# An antibody Fv against a helical face of a DUF721 protein

The surface this antibody covers is mostly helical, with acidic, aromatic and aliphatic side chains spread over two segments of the sequence. It belongs to a DUF721 domain-containing protein from an Actinomycetota bacterium. All structures here are predicted, and every effect on binding is a computed judgment of the modelled interface, not a measurement.

Target: MKRVVTDFGDNGAMYAIHERWDEAVGSAISQHCRPRRLSKGELLVEVDHPGWATEVQYLEQDLLAKLVQLHPELDLRGIKVQVKRS

Starting Fv: VH: QVQLKQSGAELMKPGASVKISCKATGYTFPRGTMEWVKQRPGHGLEWIGEIYIRFQAANYNEKFKGKATLTADTSSNTAYMQLSSLTSEDSAVYYCARFRRKRIGGENVQALDFWGQGTSVTVSS VL: DIQLTQSPASLSASVGETVTITCRASGNVFDRLAWYQQKQGKSPQLLVYNANNLADGVPSRFSGSGSGTQYSLKINSLQPEDFGNYYCQHNFLSPYTFGGGTKLELK

Computed backbone of the complex, before any changes:
Amino acid sequence: MKRVVTDFGDNGAMYAIHERWDEAVGSAISQHCRPRRLSKGELLVEVDHPGWATEVQYLEQDLLAKLVQLHPELDLRGIKVQVKRS
Amino acid sequence: QVQLKQSGAELMKPGASVKISCKATGYTFPRGTMEWVKQRPGHGLEWIGEIYIRFQAANYNEKFKGKATLTADTSSNTAYMQLSSLTSEDSAVYYCARFRRKRIGGENVQALDFWGQGTSVTVSS
Amino acid sequence: DIQLTQSPASLSASVGETVTITCRASGNVFDRLAWYQQKQGKSPQLLVYNANNLADGVPSRFSGSGSGTQYSLKINSLQPEDFGNYYCQHNFLSPYTFGGGTKLELK
């Protein structure tokens, strides 16, 4: 079943996203917002403050478009935002 | 009406520091960033960086890290850029500009839609 | 970093002519490209965003086109107020670089 290969591809997917994250979002955002996991095309982005959650949601459409353009093979479909527990 | 008013021209000595202000008027609760651009005669436009005013968080062009420091004061709706250790290469006109997202046909767009009048910095020999 | 190369660096044209300025990117910028006009002694002003959308108040004689790594600004029937400098800029991957500029002069 090709799903086992896809599981290894998911780890590679997160590596690819992390590699280009700073360029895609800039260092201001990347210091406060980090990609955490990808599940069924949904990228979970963890933020360190509720204000950044609002900002990422405001930018979501453009951010997703950039990530799809950077990583067309990953079938990214959406972004979810979660505030980091402290 | 959005306006970006920058501080006046500066004549500086080598090694000094200068701080340029950019005050926005007609502008409440800014979203996104304030951008900074350098223009030397014959060298066109260079992107210095941007600051997320609400968060005091900056993203720099690597060429300007250590040279430029971007800050903002949300209570006065003013952005600042400090240039340190000035040399003749820093003589230029510096612009602040508002980055705006527009919705046209459902697409997010990114553009510098309002520019300040520019601040001339001249570093003497 | 993505670099933008504008061509030509300068050109001379007469009122009424049509000119085209090009902007070549060193990597795909996915239509995230803007054009700015700067008249002598003035701040830059936005002309085109997202490769082919005219900014508010920009005359329809201006048009942007292109995709991928190749973009163009076309000015039909030049008017006296069109002479000045033109710059492209991308906003795909930080840093958001400008092209080297094109000086448009009256012949």

Numbering runs sequentially along each chain. Antibody residues are labelled heavy or light, and all others belong to the target. Each step is compared with the template, the best design up to that point.

## The heavy-chain loops around Glu55 and Tyr58

The first step, heavy G32L, ranks far worse. Heavy Gly32, in CDR-H1, only grazes Glu55, and the leucine finds no stable contact. Packing is also lost between heavy Arg31 and Tyr58, heavy Ala57 and Ala28, and light Leu93 and Ala24. Such scattered losses suggest that the loop needs glycine's small size or backbone freedom to sit properly.

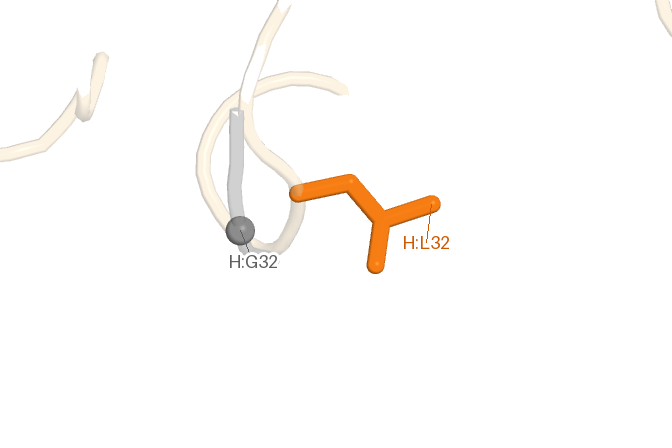
Heavy G32L, with the old binder laid onto the new pose and no target residue near enough to draw; close-ups show old side chains in gray, new ones in orange and target residues in blue. The close-ups each come from a single predicted structure, whose polar contacts are dashed; the description keeps to bonds found in a majority of the models.

Heavy Y52G ranks far worse too. The tyrosine, in CDR-H2, lies against Ala28, Ile29, Trp52 and Glu55, and with glycine the complex cannot be modelled confidently. The ring probably serves as an anchor spanning both target segments.

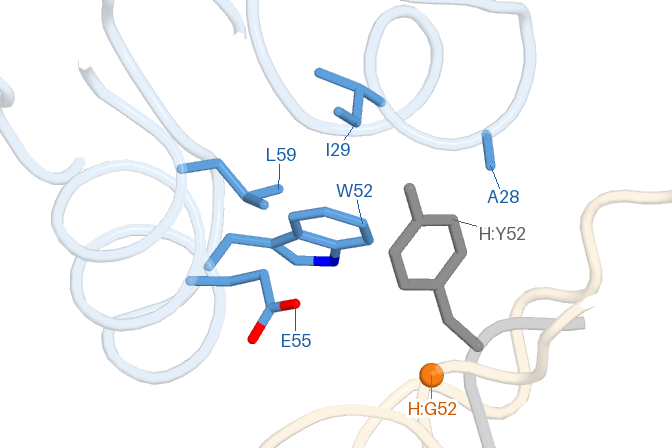
Heavy Y52G beside Ala28, Ile29, Trp52, Glu55 and Leu59.

Pairing heavy R101E with light Y96N gives a far worse rank. Heavy Arg101, in CDR-H3, rests on Tyr58 and Leu59 and forms a salt bridge with Asp62, whereas the glutamate merely brushes Leu59. Light position 96 loses its faint contact with Ala24 and Lys66. Placing an acid near Asp62 is a plausible cause, though the two substitutions cannot be separated.

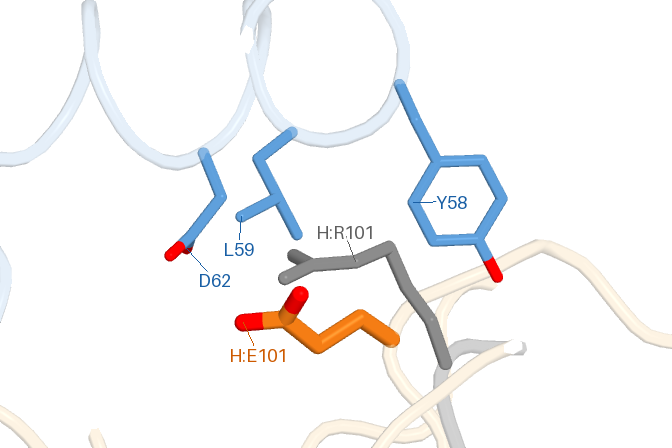
Heavy R101E with Tyr58, Leu59 and Asp62.

With heavy R31Y, the design ranks far worse. The arginine lies along Tyr58, and the tyrosine variant has no reliable pose. A rigid ring may fit this part of CDR-H1 less well than a long, flexible side chain.

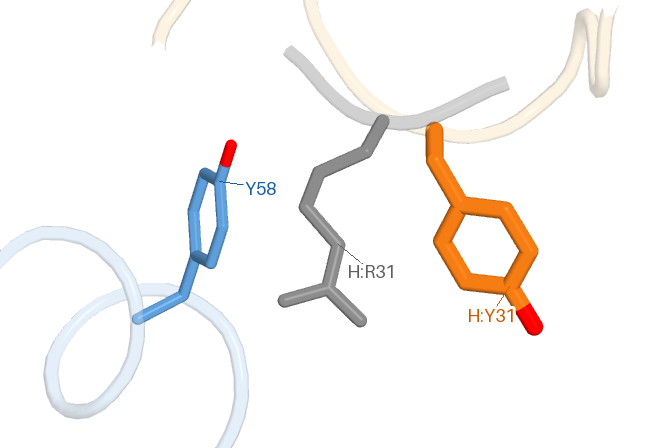
Heavy R31Y near Tyr58, with the variant laid onto the earlier design's pose.

Heavy R31T together with heavy N108F ranks worse. The threonine does not hold the Tyr58 contact, and heavy Ala57 leaves Ala28. In CDR-H3, heavy Asn108 touches only Asp62, while the phenylalanine also reaches Tyr58, Leu59 and Gln61, and heavy Arg103 gains a hydrogen bond to Gln61. The added contacts may fail to offset the loss of the arginine, but either substitution could be responsible.

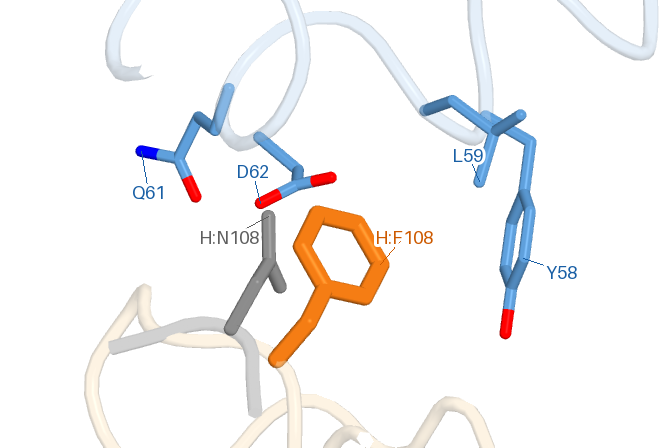
Heavy N108F among Tyr58, Leu59, Gln61 and Asp62.

## The stretch from Glu23 to Ala28

Light S94Y ranks better and becomes the template. The serine, in CDR-L3, makes a backbone-to-backbone hydrogen bond with Glu23. Tyrosine keeps it and adds packing against Glu23, Ala24, Val25 and Gly26, where a helix gives way to a loop. Heavy Asn59 also gains a hydrogen bond to the Ala28 backbone, although light Leu93 slips off Ala24. The small residues here probably leave room for a flat ring to lie close to the main chain.

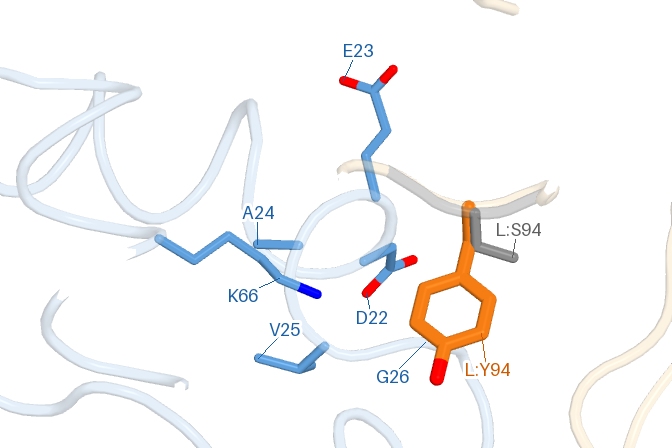
Light S94Y alongside Glu23, Ala24, Val25 and Gly26.

The next step combines heavy N59W with light Y94N and ranks far worse. In the template, heavy Asn59 sits on Gly26 and bonds to the Ala28 backbone, while light Tyr94 covers Glu23 through Gly26. The variant cannot be placed with confidence. Both holds on this stretch change at once, so the cause could be tryptophan's bulk, the missing tyrosine ring, or both.

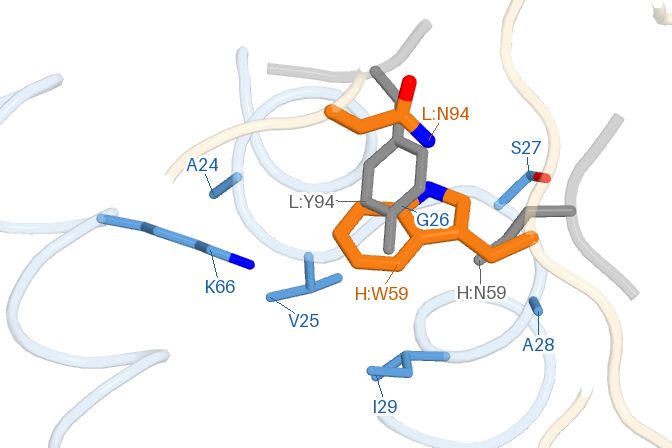
Heavy N59W and light Y94N around the stretch from Ala24 to Ile29.

## The helix running from Glu55 to Leu70

Light R32Y with light N91W leaves the rank about the same, so the template stays. Light Arg32, in CDR-L1, forms a salt bridge with Asp62 but also lies against the like-charged Lys66. Tyrosine keeps only the packing on Lys66. Light position 91 goes from grazing Lys66 to bonding with it through its own backbone, and light Leu93 regains Ala24. Losing an attraction and a repulsion together may roughly balance out.

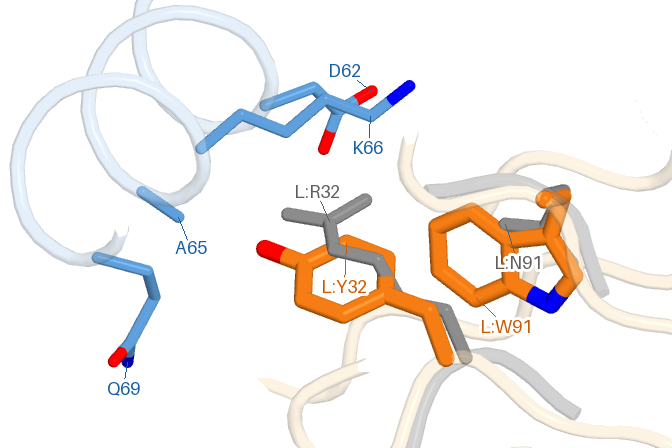
Light R32Y and light N91W with Asp62, Ala65, Lys66 and Gln69.

Heavy Y52P ranks far worse. In this template the tyrosine packs against Ile29 and Glu55, and proline keeps neither contact. Heavy Arg31 also loses Tyr58. Light Leu93 picks up Ala24 and light Tyr96 bonds to Lys66, without making up the difference. As with glycine, the simplest reading is that a short residue cannot fill the ring's place, though both could also distort the loop.

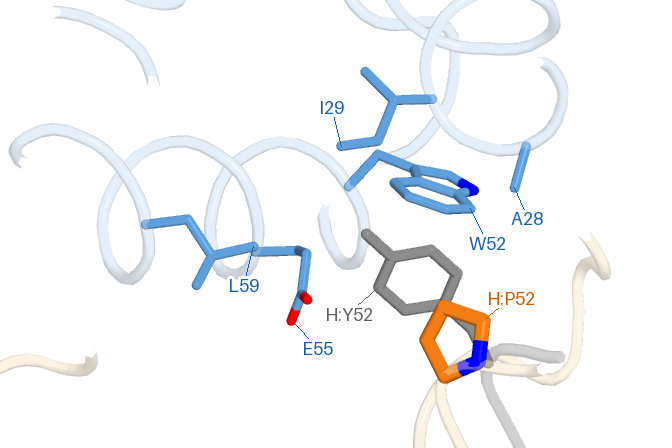
Heavy Y52P beside Ala28, Ile29, Trp52, Glu55 and Leu59.

The rank is essentially unchanged by heavy L112F plus light F92W, and neither is kept. Heavy position 112, in CDR-H3, has no lasting contact in either form. Light Trp92 repeats what the phenylalanine does, packing on Lys66, Gln69 and Leu70 and bonding to Lys66 through its own backbone. Light Leu93 regains Ala24, but the larger ring itself finds no new partner.

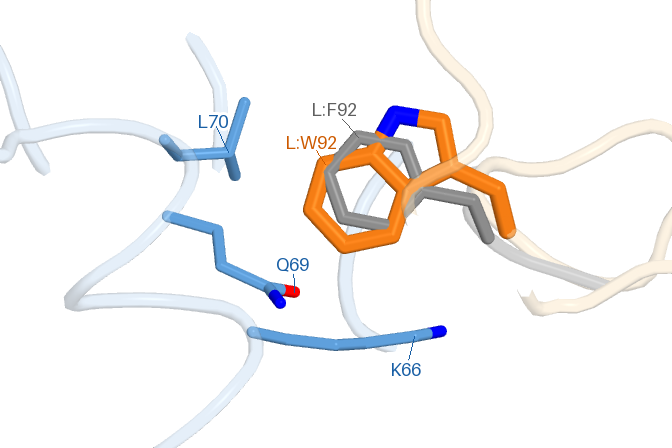
Light F92W against Lys66, Gln69 and Leu70.

Light F30N plus light F92W ranks better, and both substitutions enter the template. Light Phe30 packs on Gln69, whereas the asparagine only skims Ala65. Light Trp92 now lies on Asp62, Ala65 and Lys66, giving up the phenylalanine's packing on Gln69 and Leu70. It keeps the backbone bond to Lys66 and adds a hydrogen bond to Gln69. Light Asn28 also engages Gln69, through packing and through backbone and side-chain hydrogen bonds.

Meanwhile, heavy Arg31 loses Tyr58, heavy Phe55 loses Glu55 and heavy Arg101 loses Leu59, so those contacts are dispensable in this setting. Since tryptophan brings no gain in the previous step, removing the light Phe30 ring may be what lets it settle differently. Light F30N is never tried alone, however, so the credit belongs to the pair.

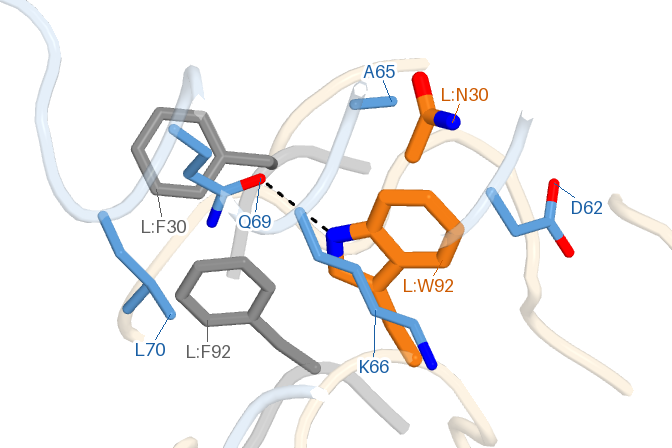
Light F92W and light F30N with Asp62, Ala65, Lys66, Gln69 and Leu70.

## Loop positions set back from the target

Heavy L112M ranks about level with the template and is not adopted. Neither side chain has a stable contact with the target. Elsewhere, heavy Tyr52 picks up Trp52, and heavy Arg103 and heavy Asn108 form hydrogen bonds to Gln61 and Asp62 respectively. These additions do not show in the rank.

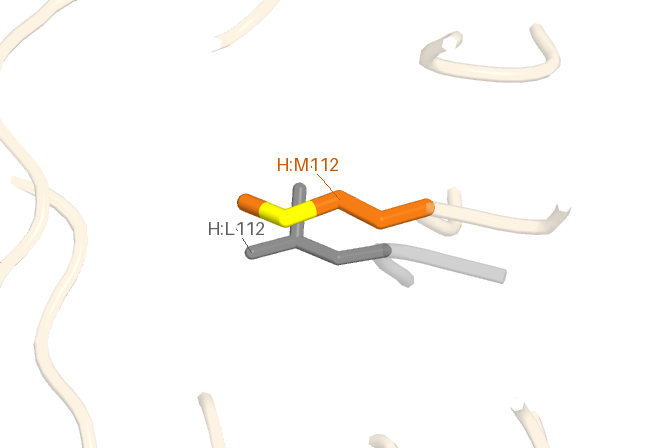
Heavy L112M, with no target residue close enough to draw.

Heavy I104V with light N91L makes no real difference to the rank, and the template stands. Neither position engages the target before or after, which likely explains why a shorter side chain in CDR-H3 and a nonpolar one in CDR-L3 are tolerated.

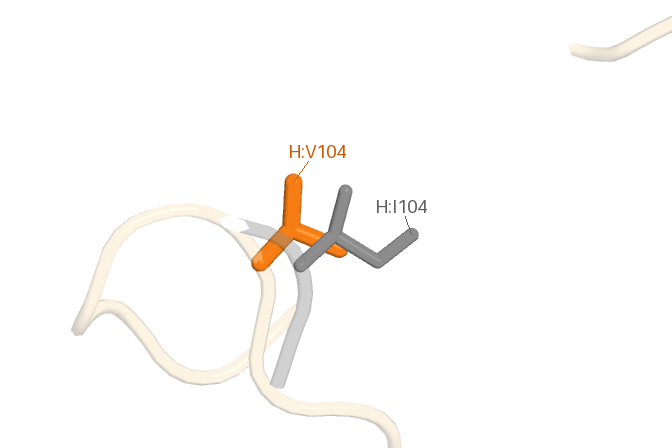
Heavy I104V, with no target residue within drawing range.

For heavy Q56G with heavy R100E, the rank again holds steady and nothing is carried forward. Both positions lack steady target contacts in either form. This charge reversal is tolerated right next to heavy position 101, suggesting that location matters more here than the loop's net charge.

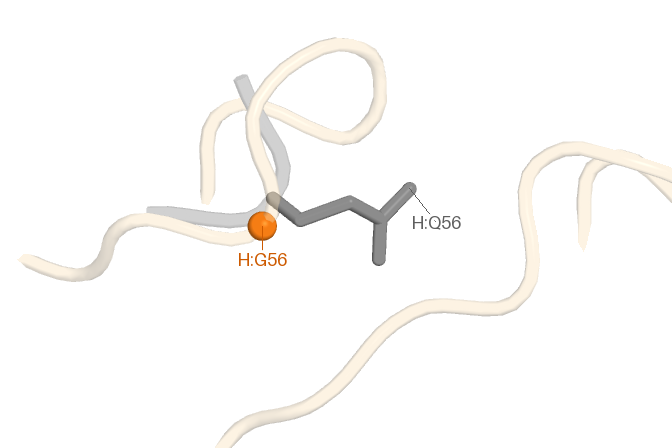
Heavy Q56G, with no target residue near enough to show.

Light N91L alone ranks about the same and is left out. Neither asparagine nor leucine makes a lasting contact, in keeping with the earlier paired result.

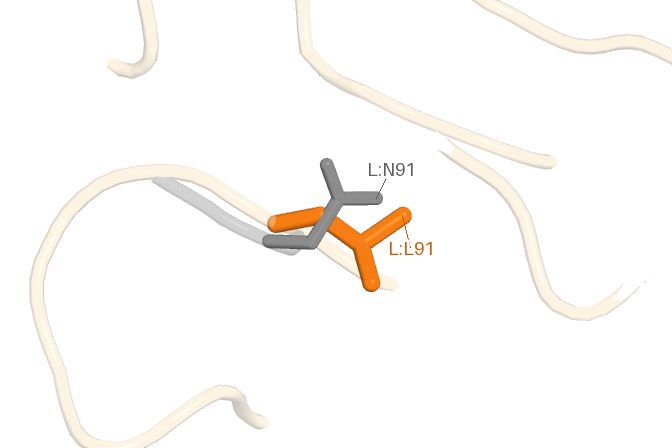
Light N91L, with no target residue drawn nearby.

## The resulting interface

The best design carries light S94Y, light F30N and light F92W on an unchanged heavy chain. It ranks far better than the start, and its interface is predicted with confidence.

Final Fv: VH: QVQLKQSGAELMKPGASVKISCKATGYTFPRGTMEWVKQRPGHGLEWIGEIYIRFQAANYNEKFKGKATLTADTSSNTAYMQLSSLTSEDSAVYYCARFRRKRIGGENVQALDFWGQGTSVTVSS VL: DIQLTQSPASLSASVGETVTITCRASGNVNDRLAWYQQKQGKSPQLLVYNANNLADGVPSRFSGSGSGTQYSLKINSLQPEDFGNYYCQHNWLYPYTFGGGTKLELK

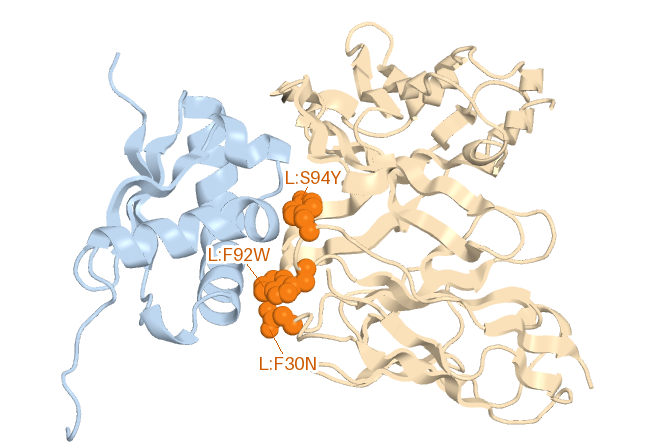
The whole final complex, with the target pale blue, the binder pale orange and side chains that differ from the start as orange spheres.

The predictions favor aromatic side chains at three sites: heavy Tyr52 on Ile29 and Glu55, light Tyr94 along Glu23 to Gly26, and light Trp92 on Asp62, Ala65 and Lys66, the last in company with the smaller light Asn30. Heavy Phe55 and heavy Ala57 cover Trp52, and light Leu93 rests on Lys66 and Leu70, though none of these three is varied.

Polar groups complete the modelled fit. Heavy Asn59 bonds to the backbone of Ser27 and Ala28, while light Asn28 and light Trp92 bond to Gln69. Light Arg32 pairs with Asp62, although that salt bridge appears replaceable.

The predictions argue against leucine in place of heavy Gly32, a short residue at heavy position 52, and tyrosine in place of heavy Arg31. On the weaker evidence of paired substitutions, they also discourage an acid at heavy position 101 and changing heavy Asn59 and light Tyr94 together. Substitutions at heavy positions 56, 100, 104 and 112 or light position 91 offer no predicted gain.